Side-chain changes in a nanobody directed at a muconolactone isomerase domain

The target was a bacterial protein containing a muconolactone isomerase domain. Its site was largely helical, with small hydrophobic residues set among polar and charged ones. The binder was a 115-residue nanobody, and residues are numbered sequentially along each chain rather than by an antibody scheme. All structures and effects on binding were computed from modelled interfaces, not measured.

Target sequence: MALFFVRATVTPPAGMPARTLYEIWDREAQAALKAMEAGVIKGLWKVAGQRVVIGILDLPDGDAIDQAIASLPIMQEMGPSVSWEVLPVRPYENFAADLRKAVSGS

Starting nanobody: EVQLVESGGGLVQAGESLRLSCAASGSDYELFFWGWYRQPPGKQREGVAAIVFGVVPKYAESVKGRFAISKANAKNTVYLQMNSLRPEDTAVYYCKVLYGRTDYWGQGTQVTVSS

At the outset, the nanobody's CDR1 lay against target Ala31, Lys34, Ser71, Pro73 and Gln76. CDR2 covered a mostly hydrophobic patch around target Ala35, Val40, Ala68 and Leu72, and CDR3 met the helix bearing target Asp26, Gln30 and Lys34. Each variant was made from the best design so far, termed the incumbent, and compared with it. All changes were in the binder.

1. Phe53Leu shortened a CDR2 side chain that rested on target Ala35, Val40, Ala68 and Leu72. For this variant, predicted affinity fell relative to the incumbent. No reliable binding arrangement emerged, so any explanation is tentative, but the smaller leucine may have covered the patch too poorly in this background.

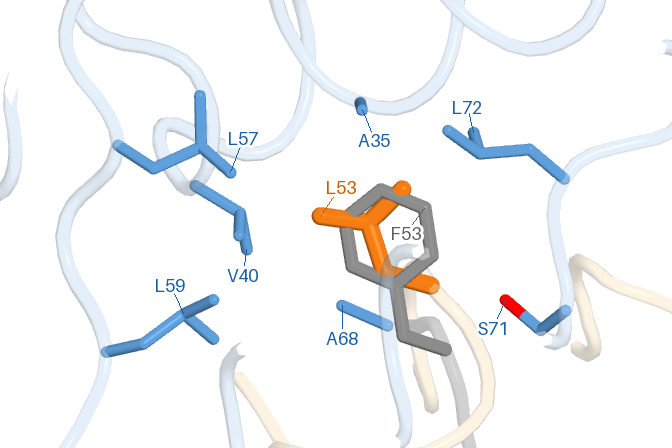
Phe53Leu beside target Ala35, Val40, Ala68 and Leu72, with the old side chain gray, the new one orange and target residues blue. In every panel, a dashed line is a polar contact in that particular model; some don't hold up in repeat predictions, and the text doesn't count them.

2. Glu30Lys reversed the charge of a CDR1 residue that formed a backbone hydrogen bond to target Gln76. The modelled complex stayed about as stable as before. Lys30 kept that bond and also touched target Ser71. A bond made through the backbone plausibly depends little on the side chain.

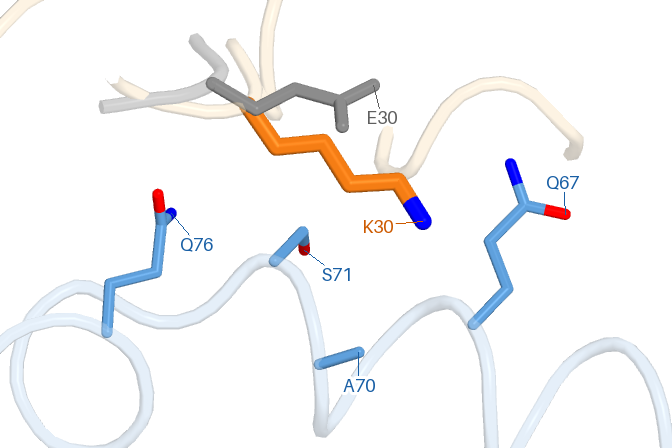
Glu30Lys near target Ser71 and Gln76.

3. Tyr29Phe + Phe53Leu removed the hydroxyl from a CDR1 ring lying against target Gln76 and again shortened the residue over the hydrophobic patch. This form was predicted to perform far worse than the incumbent. Its placement on the target was uncertain. Since Phe53Leu alone had cost less, the lost hydroxyl may have added to the damage, although Tyr29Phe was not examined separately.

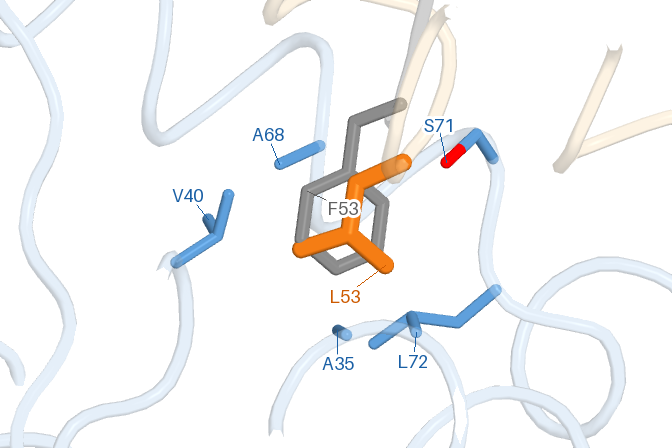
The Phe53Leu change of this pair, with target Ala35, Val40, Ala68 and Leu72.

4. Phe32Thr + Asp103Glu replaced a CDR1 ring touching target Ala31, Ser71 and Pro73, and lengthened a CDR3 acid that formed a salt bridge with target Lys34. With these changes, computed affinity stayed where it was. Thr32 reached only target Ser71, while Glu103 kept the salt bridge and also leaned against Lys34. Either both changes were tolerated or their effects cancelled.

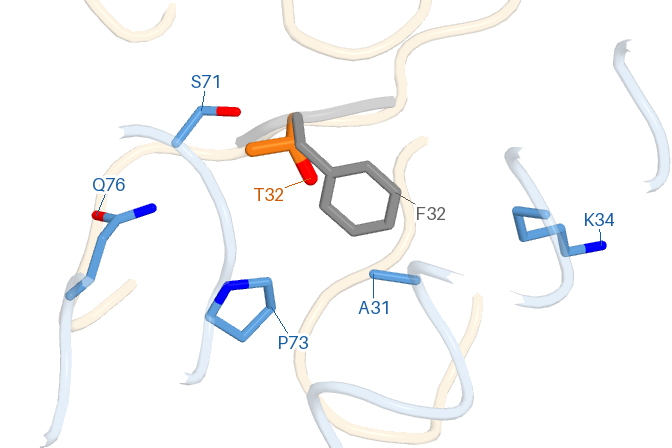
Phe32Thr among target Ala31, Ser71 and Pro73.

5. Glu30Asp shortened the acid whose backbone bonded to target Gln76. Predicted affinity held steady. Asp30 retained the bond, again suggesting that the main chain mattered more here than the side chain.

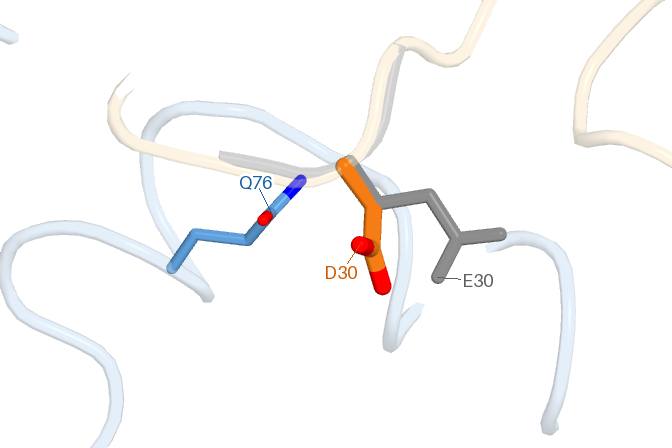
Glu30Asp beside target Gln76.

6. Arg101Glu reversed the charge of a CDR3 residue that touched target Asp26 and Gln30, formed a salt bridge with Asp26 and lay near the like-charged Arg27. Predicted affinity remained level with the incumbent's. Glu101 still touched target Gln30 but now faced a like charge in Asp26. Elsewhere, binder Asp103 lost its bridge to target Lys34, while binder Tyr29, Glu30 and Val55 found new contacts, which may have offset the losses.

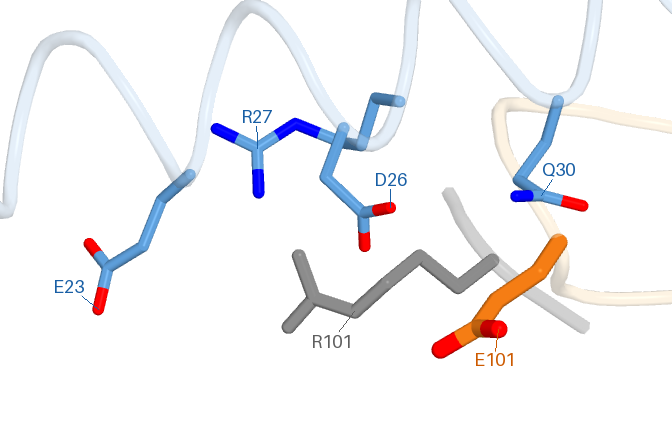
Arg101Glu near target Asp26, Arg27 and Gln30.

7. Leu98Asp put an acid in place of a CDR3 leucine lying against target Gln30, Ala31 and Lys34. Owing to this change, the modelled complex strengthened, and the variant became the incumbent. Asp98 formed a salt bridge with target Lys34, which no longer sat close to the like-charged binder Lys96. Binder Tyr99 gained contact with target Arg27 and Pro73, and binder Tyr29 with target Glu77, though binder Phe33 lost touch with Lys34. Pairing the lysine's charge probably suited this spot better than hydrophobic contact had.

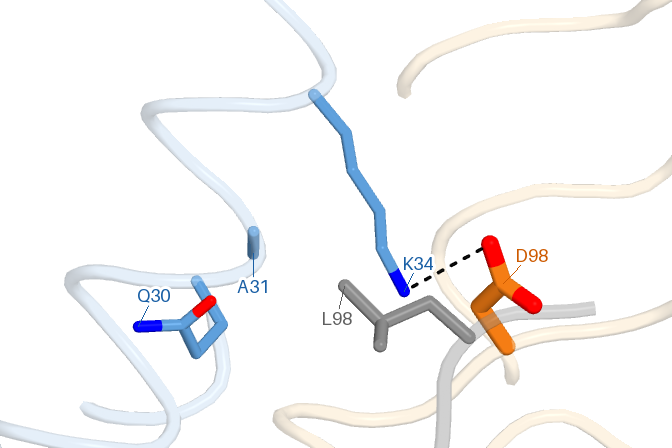
Leu98Asp with target Gln30, Ala31 and Lys34.

8. Phe32Tyr added a hydroxyl to the CDR1 ring, which in the incumbent touched target Ala31 and Lys34. This form was predicted to perform better and was carried forward. Tyr32 lay against target Ala31 and Pro73, binder Glu30 reached target Ser71, and binder Phe53 gained a backbone hydrogen bond to target Gln67. However, binder Gly100 lost its backbone bond to target Lys34, and binder Lys96 approached that lysine again. No hydrogen bond from the hydroxyl was seen, so the benefit may have come from a reseating of the loops.

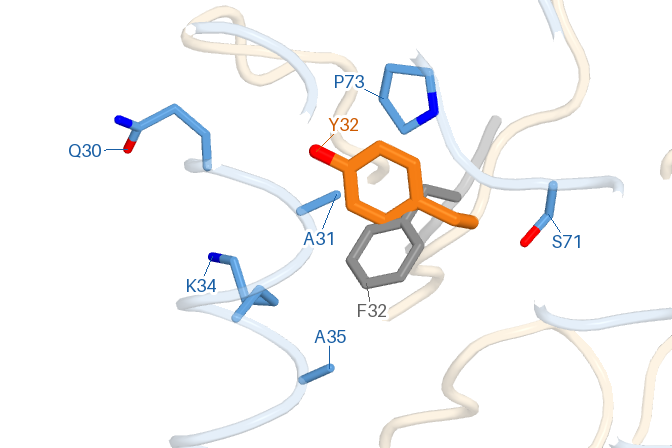
Phe32Tyr among target Ala31, Lys34 and Pro73.

9. Phe53Leu was now made alongside Asp98 and Tyr32, where the phenylalanine covered target Ala35, Val40, Ala68 and Leu72 and bonded through its backbone to Gln67. This time predicted affinity rose, and the change was retained. Leu53 touched target Ala35 and Ala68, and its backbone bond went to Ser71. Binder Tyr32 replaced Glu30 in contact with target Ser71, and binder Val52 reached target Ala38. The contrast with the first variant suggests that leucine fitted only once the other loops had been altered.

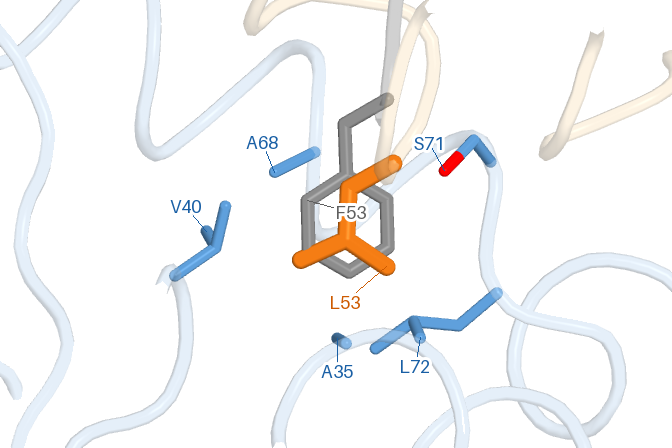
Phe53Leu with target Ala35, Ala68, Ser71 and Leu72.

10. Tyr32Lys substituted a flexible, charged chain for the ring resting on target Ala31, Ser71 and Pro73. Predicted affinity declined. Lys32 kept only the contact with target Ser71, while binder Phe33 reached target Ala31. A positive charge was probably unwelcome beside this partly nonpolar surface and the nearby target Arg27.

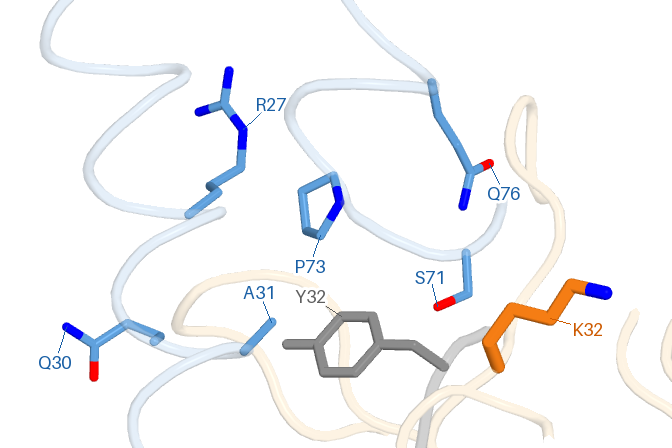
Tyr32Lys near target Arg27, Ala31, Ser71 and Pro73.

11. Val56Phe enlarged a CDR2 residue in contact with target Val40. For this variant, computed affinity fell far below the incumbent's. Phe56 touched target Met1 as well as Val40, but binder Tyr32 lost contact with target Ser71. The bulky ring may have displaced the nanobody, although the contacts alone hardly explain so large a loss.

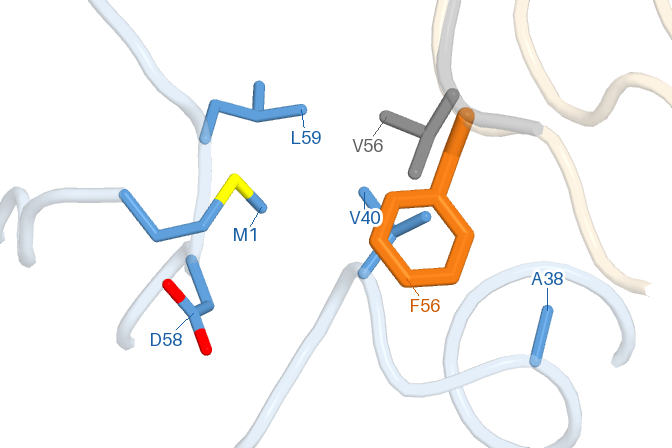
Val56Phe beside target Met1 and Val40.

12. Asp28Ile + Asp103Glu altered a CDR1 and a CDR3 residue, neither of which consistently touched the target in the incumbent. The modelled complex strengthened, and both changes were kept. Neither new side chain made lasting contact either, so the contacts do not explain the gain. An effect on loop shape or overall charge is possible, but neither change can be credited alone.

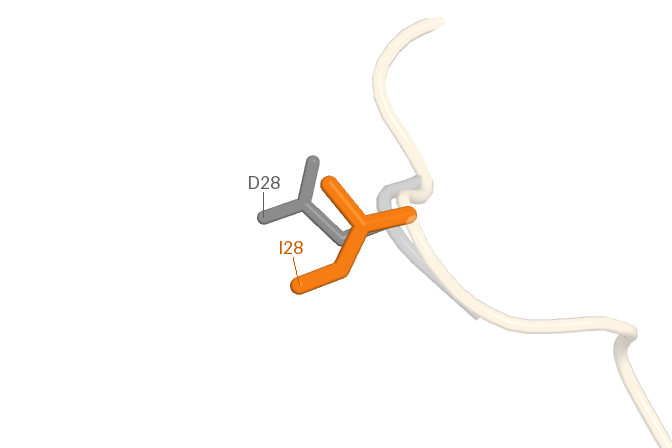
Asp28Ile, with no target residue close enough to be drawn.

13. Leu53Glu introduced an acid where leucine touched target Ala35 and Ala68 and made a backbone bond to Ser71. This form was predicted to perform far worse than the incumbent. The modelling settled on no dependable arrangement of the complex. A likely cause was the cost of burying an unpaired charge against the hydrophobic patch.

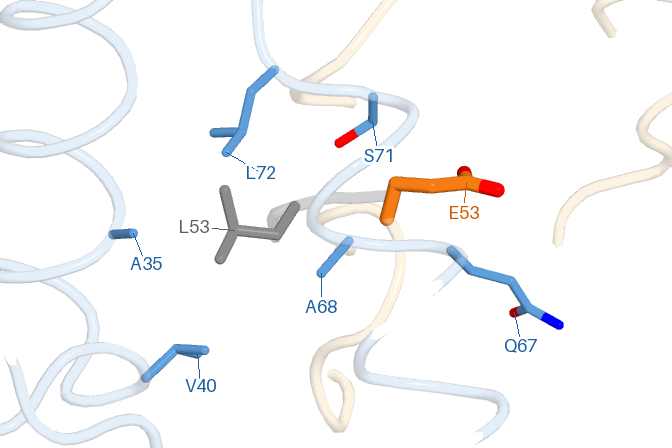
Leu53Glu laid onto the earlier design's pose, with target Ala35, Val40, Ala68 and Leu72.

14. Tyr32Gly removed the side chain that lay against target Ala31, Ser71 and Pro73. Predicted affinity stayed about where it was. Gly32 only grazed target Ser71, but binder Phe33 reached target Ala31 and binder Gly100 regained its backbone bond to target Lys34. That lysine lost its salt bridge with binder Asp98, while still touching it, and moved clear of binder Lys96. The ring thus appeared dispensable when its neighbours could compensate, and the earlier penalty for lysine probably reflected more than lost contact.

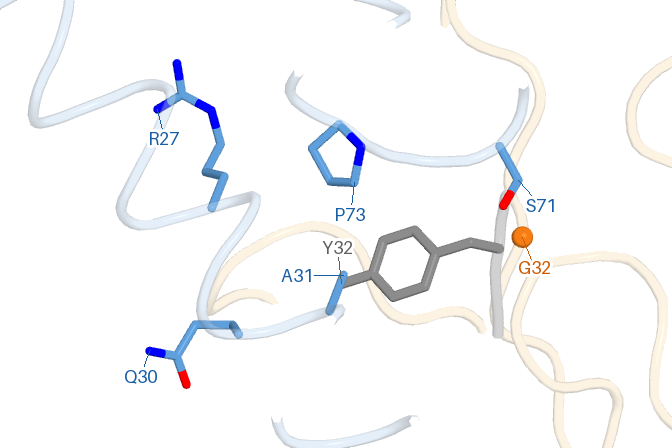
Tyr32Gly with target Ala31, Ser71 and Pro73.

15. Glu30Lys + Tyr32Phe changed the residue bonded through its backbone to target Gln76 and removed the hydroxyl from the ring on target Ala31, Ser71 and Pro73. Predicted affinity declined. Both positions kept their contacts and Lys30 also leaned on target Gln76, but binder Tyr29 lost touch with target Gln76 and Glu77. That loss may explain the decline. The outcome agreed with the earlier preference for tyrosine over phenylalanine, but could not be assigned to either change.

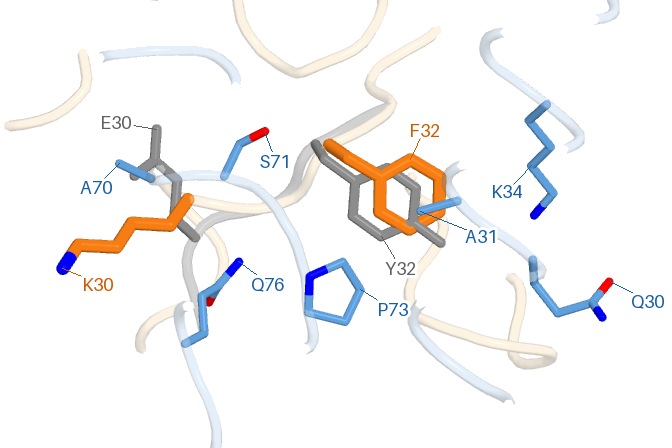
Glu30Lys + Tyr32Phe near target Ala31, Ser71, Pro73 and Gln76.

16. Arg101Ser truncated the residue that touched target Asp26 and Gln30 and formed a salt bridge with Asp26. Predicted affinity remained level. Ser101 merely brushed target Gln30, suggesting that the bridge contributed little, as is common for ion pairs exposed to water.

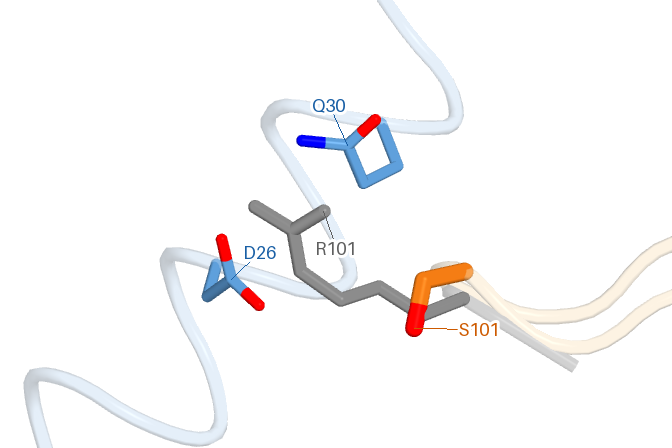
Arg101Ser beside target Asp26 and Gln30.

17. Arg101His placed an imidazole ring where arginine paired with target Asp26 and touched Gln30. The modelled complex stayed about as stable as before. His101 touched both target residues and hydrogen-bonded to Asp26. Together with the glutamate and serine variants, this pointed to a permissive position.

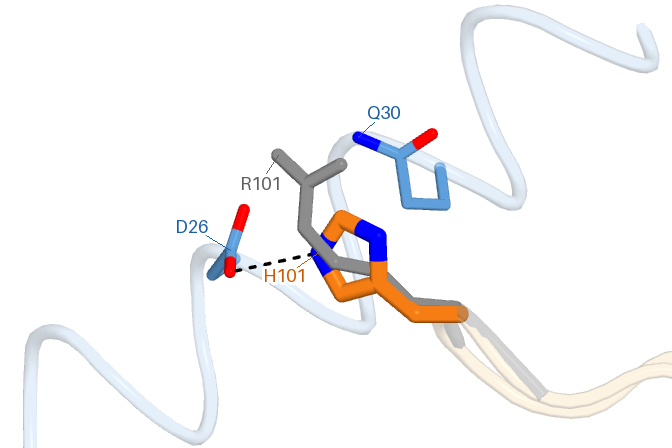
Arg101His beside target Asp26 and Gln30.

The best design overall was variant 12, carrying Asp28Ile + Phe32Tyr + Phe53Leu + Leu98Asp + Asp103Glu. It was predicted to bind far better than the starting nanobody, and its interface was modelled with confidence.

Final nanobody: EVQLVESGGGLVQAGESLRLSCAASGSIYELYFWGWYRQPPGKQREGVAAIVLGVVPKYAESVKGRFAISKANAKNTVYLQMNSLRPEDTAVYYCKVDYGRTEYWGQGTQVTVSS

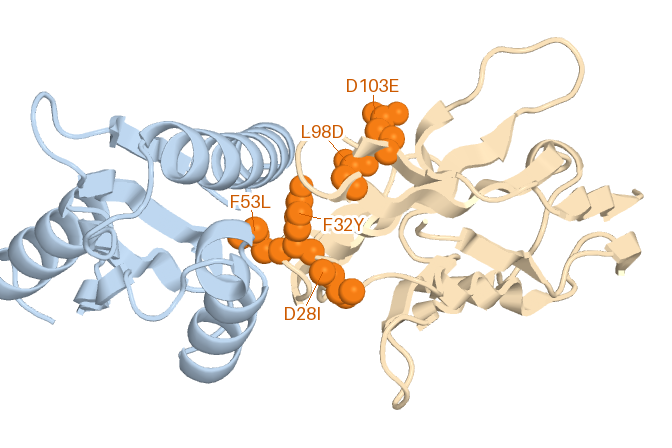
The final complex, with the target pale blue, the binder pale orange and the side chains that differ from the start shown as orange spheres.

For this target, the predictions favored compact hydrophobic side chains in CDR2 over target Ala35, Ala38, Val40 and Ala68: valine at binder position 56 and, once Asp98 and Tyr32 were present, leucine at 53. They also favored aspartate at binder position 98 to pair with target Lys34. At binder position 32, tyrosine against target Ala31, Ser71 and Pro73 was preferred to phenylalanine, though glycine did about as well. Binder Tyr29 and Tyr99 covered the surface around target Pro73, Gln76 and Glu77, but neither was varied alone. Binder Ile28 and Glu103 helped as a pair without steady target contact, while position 101, and position 30 when changed alone, accepted either charge. The predictions argued against an acid at binder position 53, a bulky ring at 56, lysine at 32, and assuming that a change will behave alike in every background.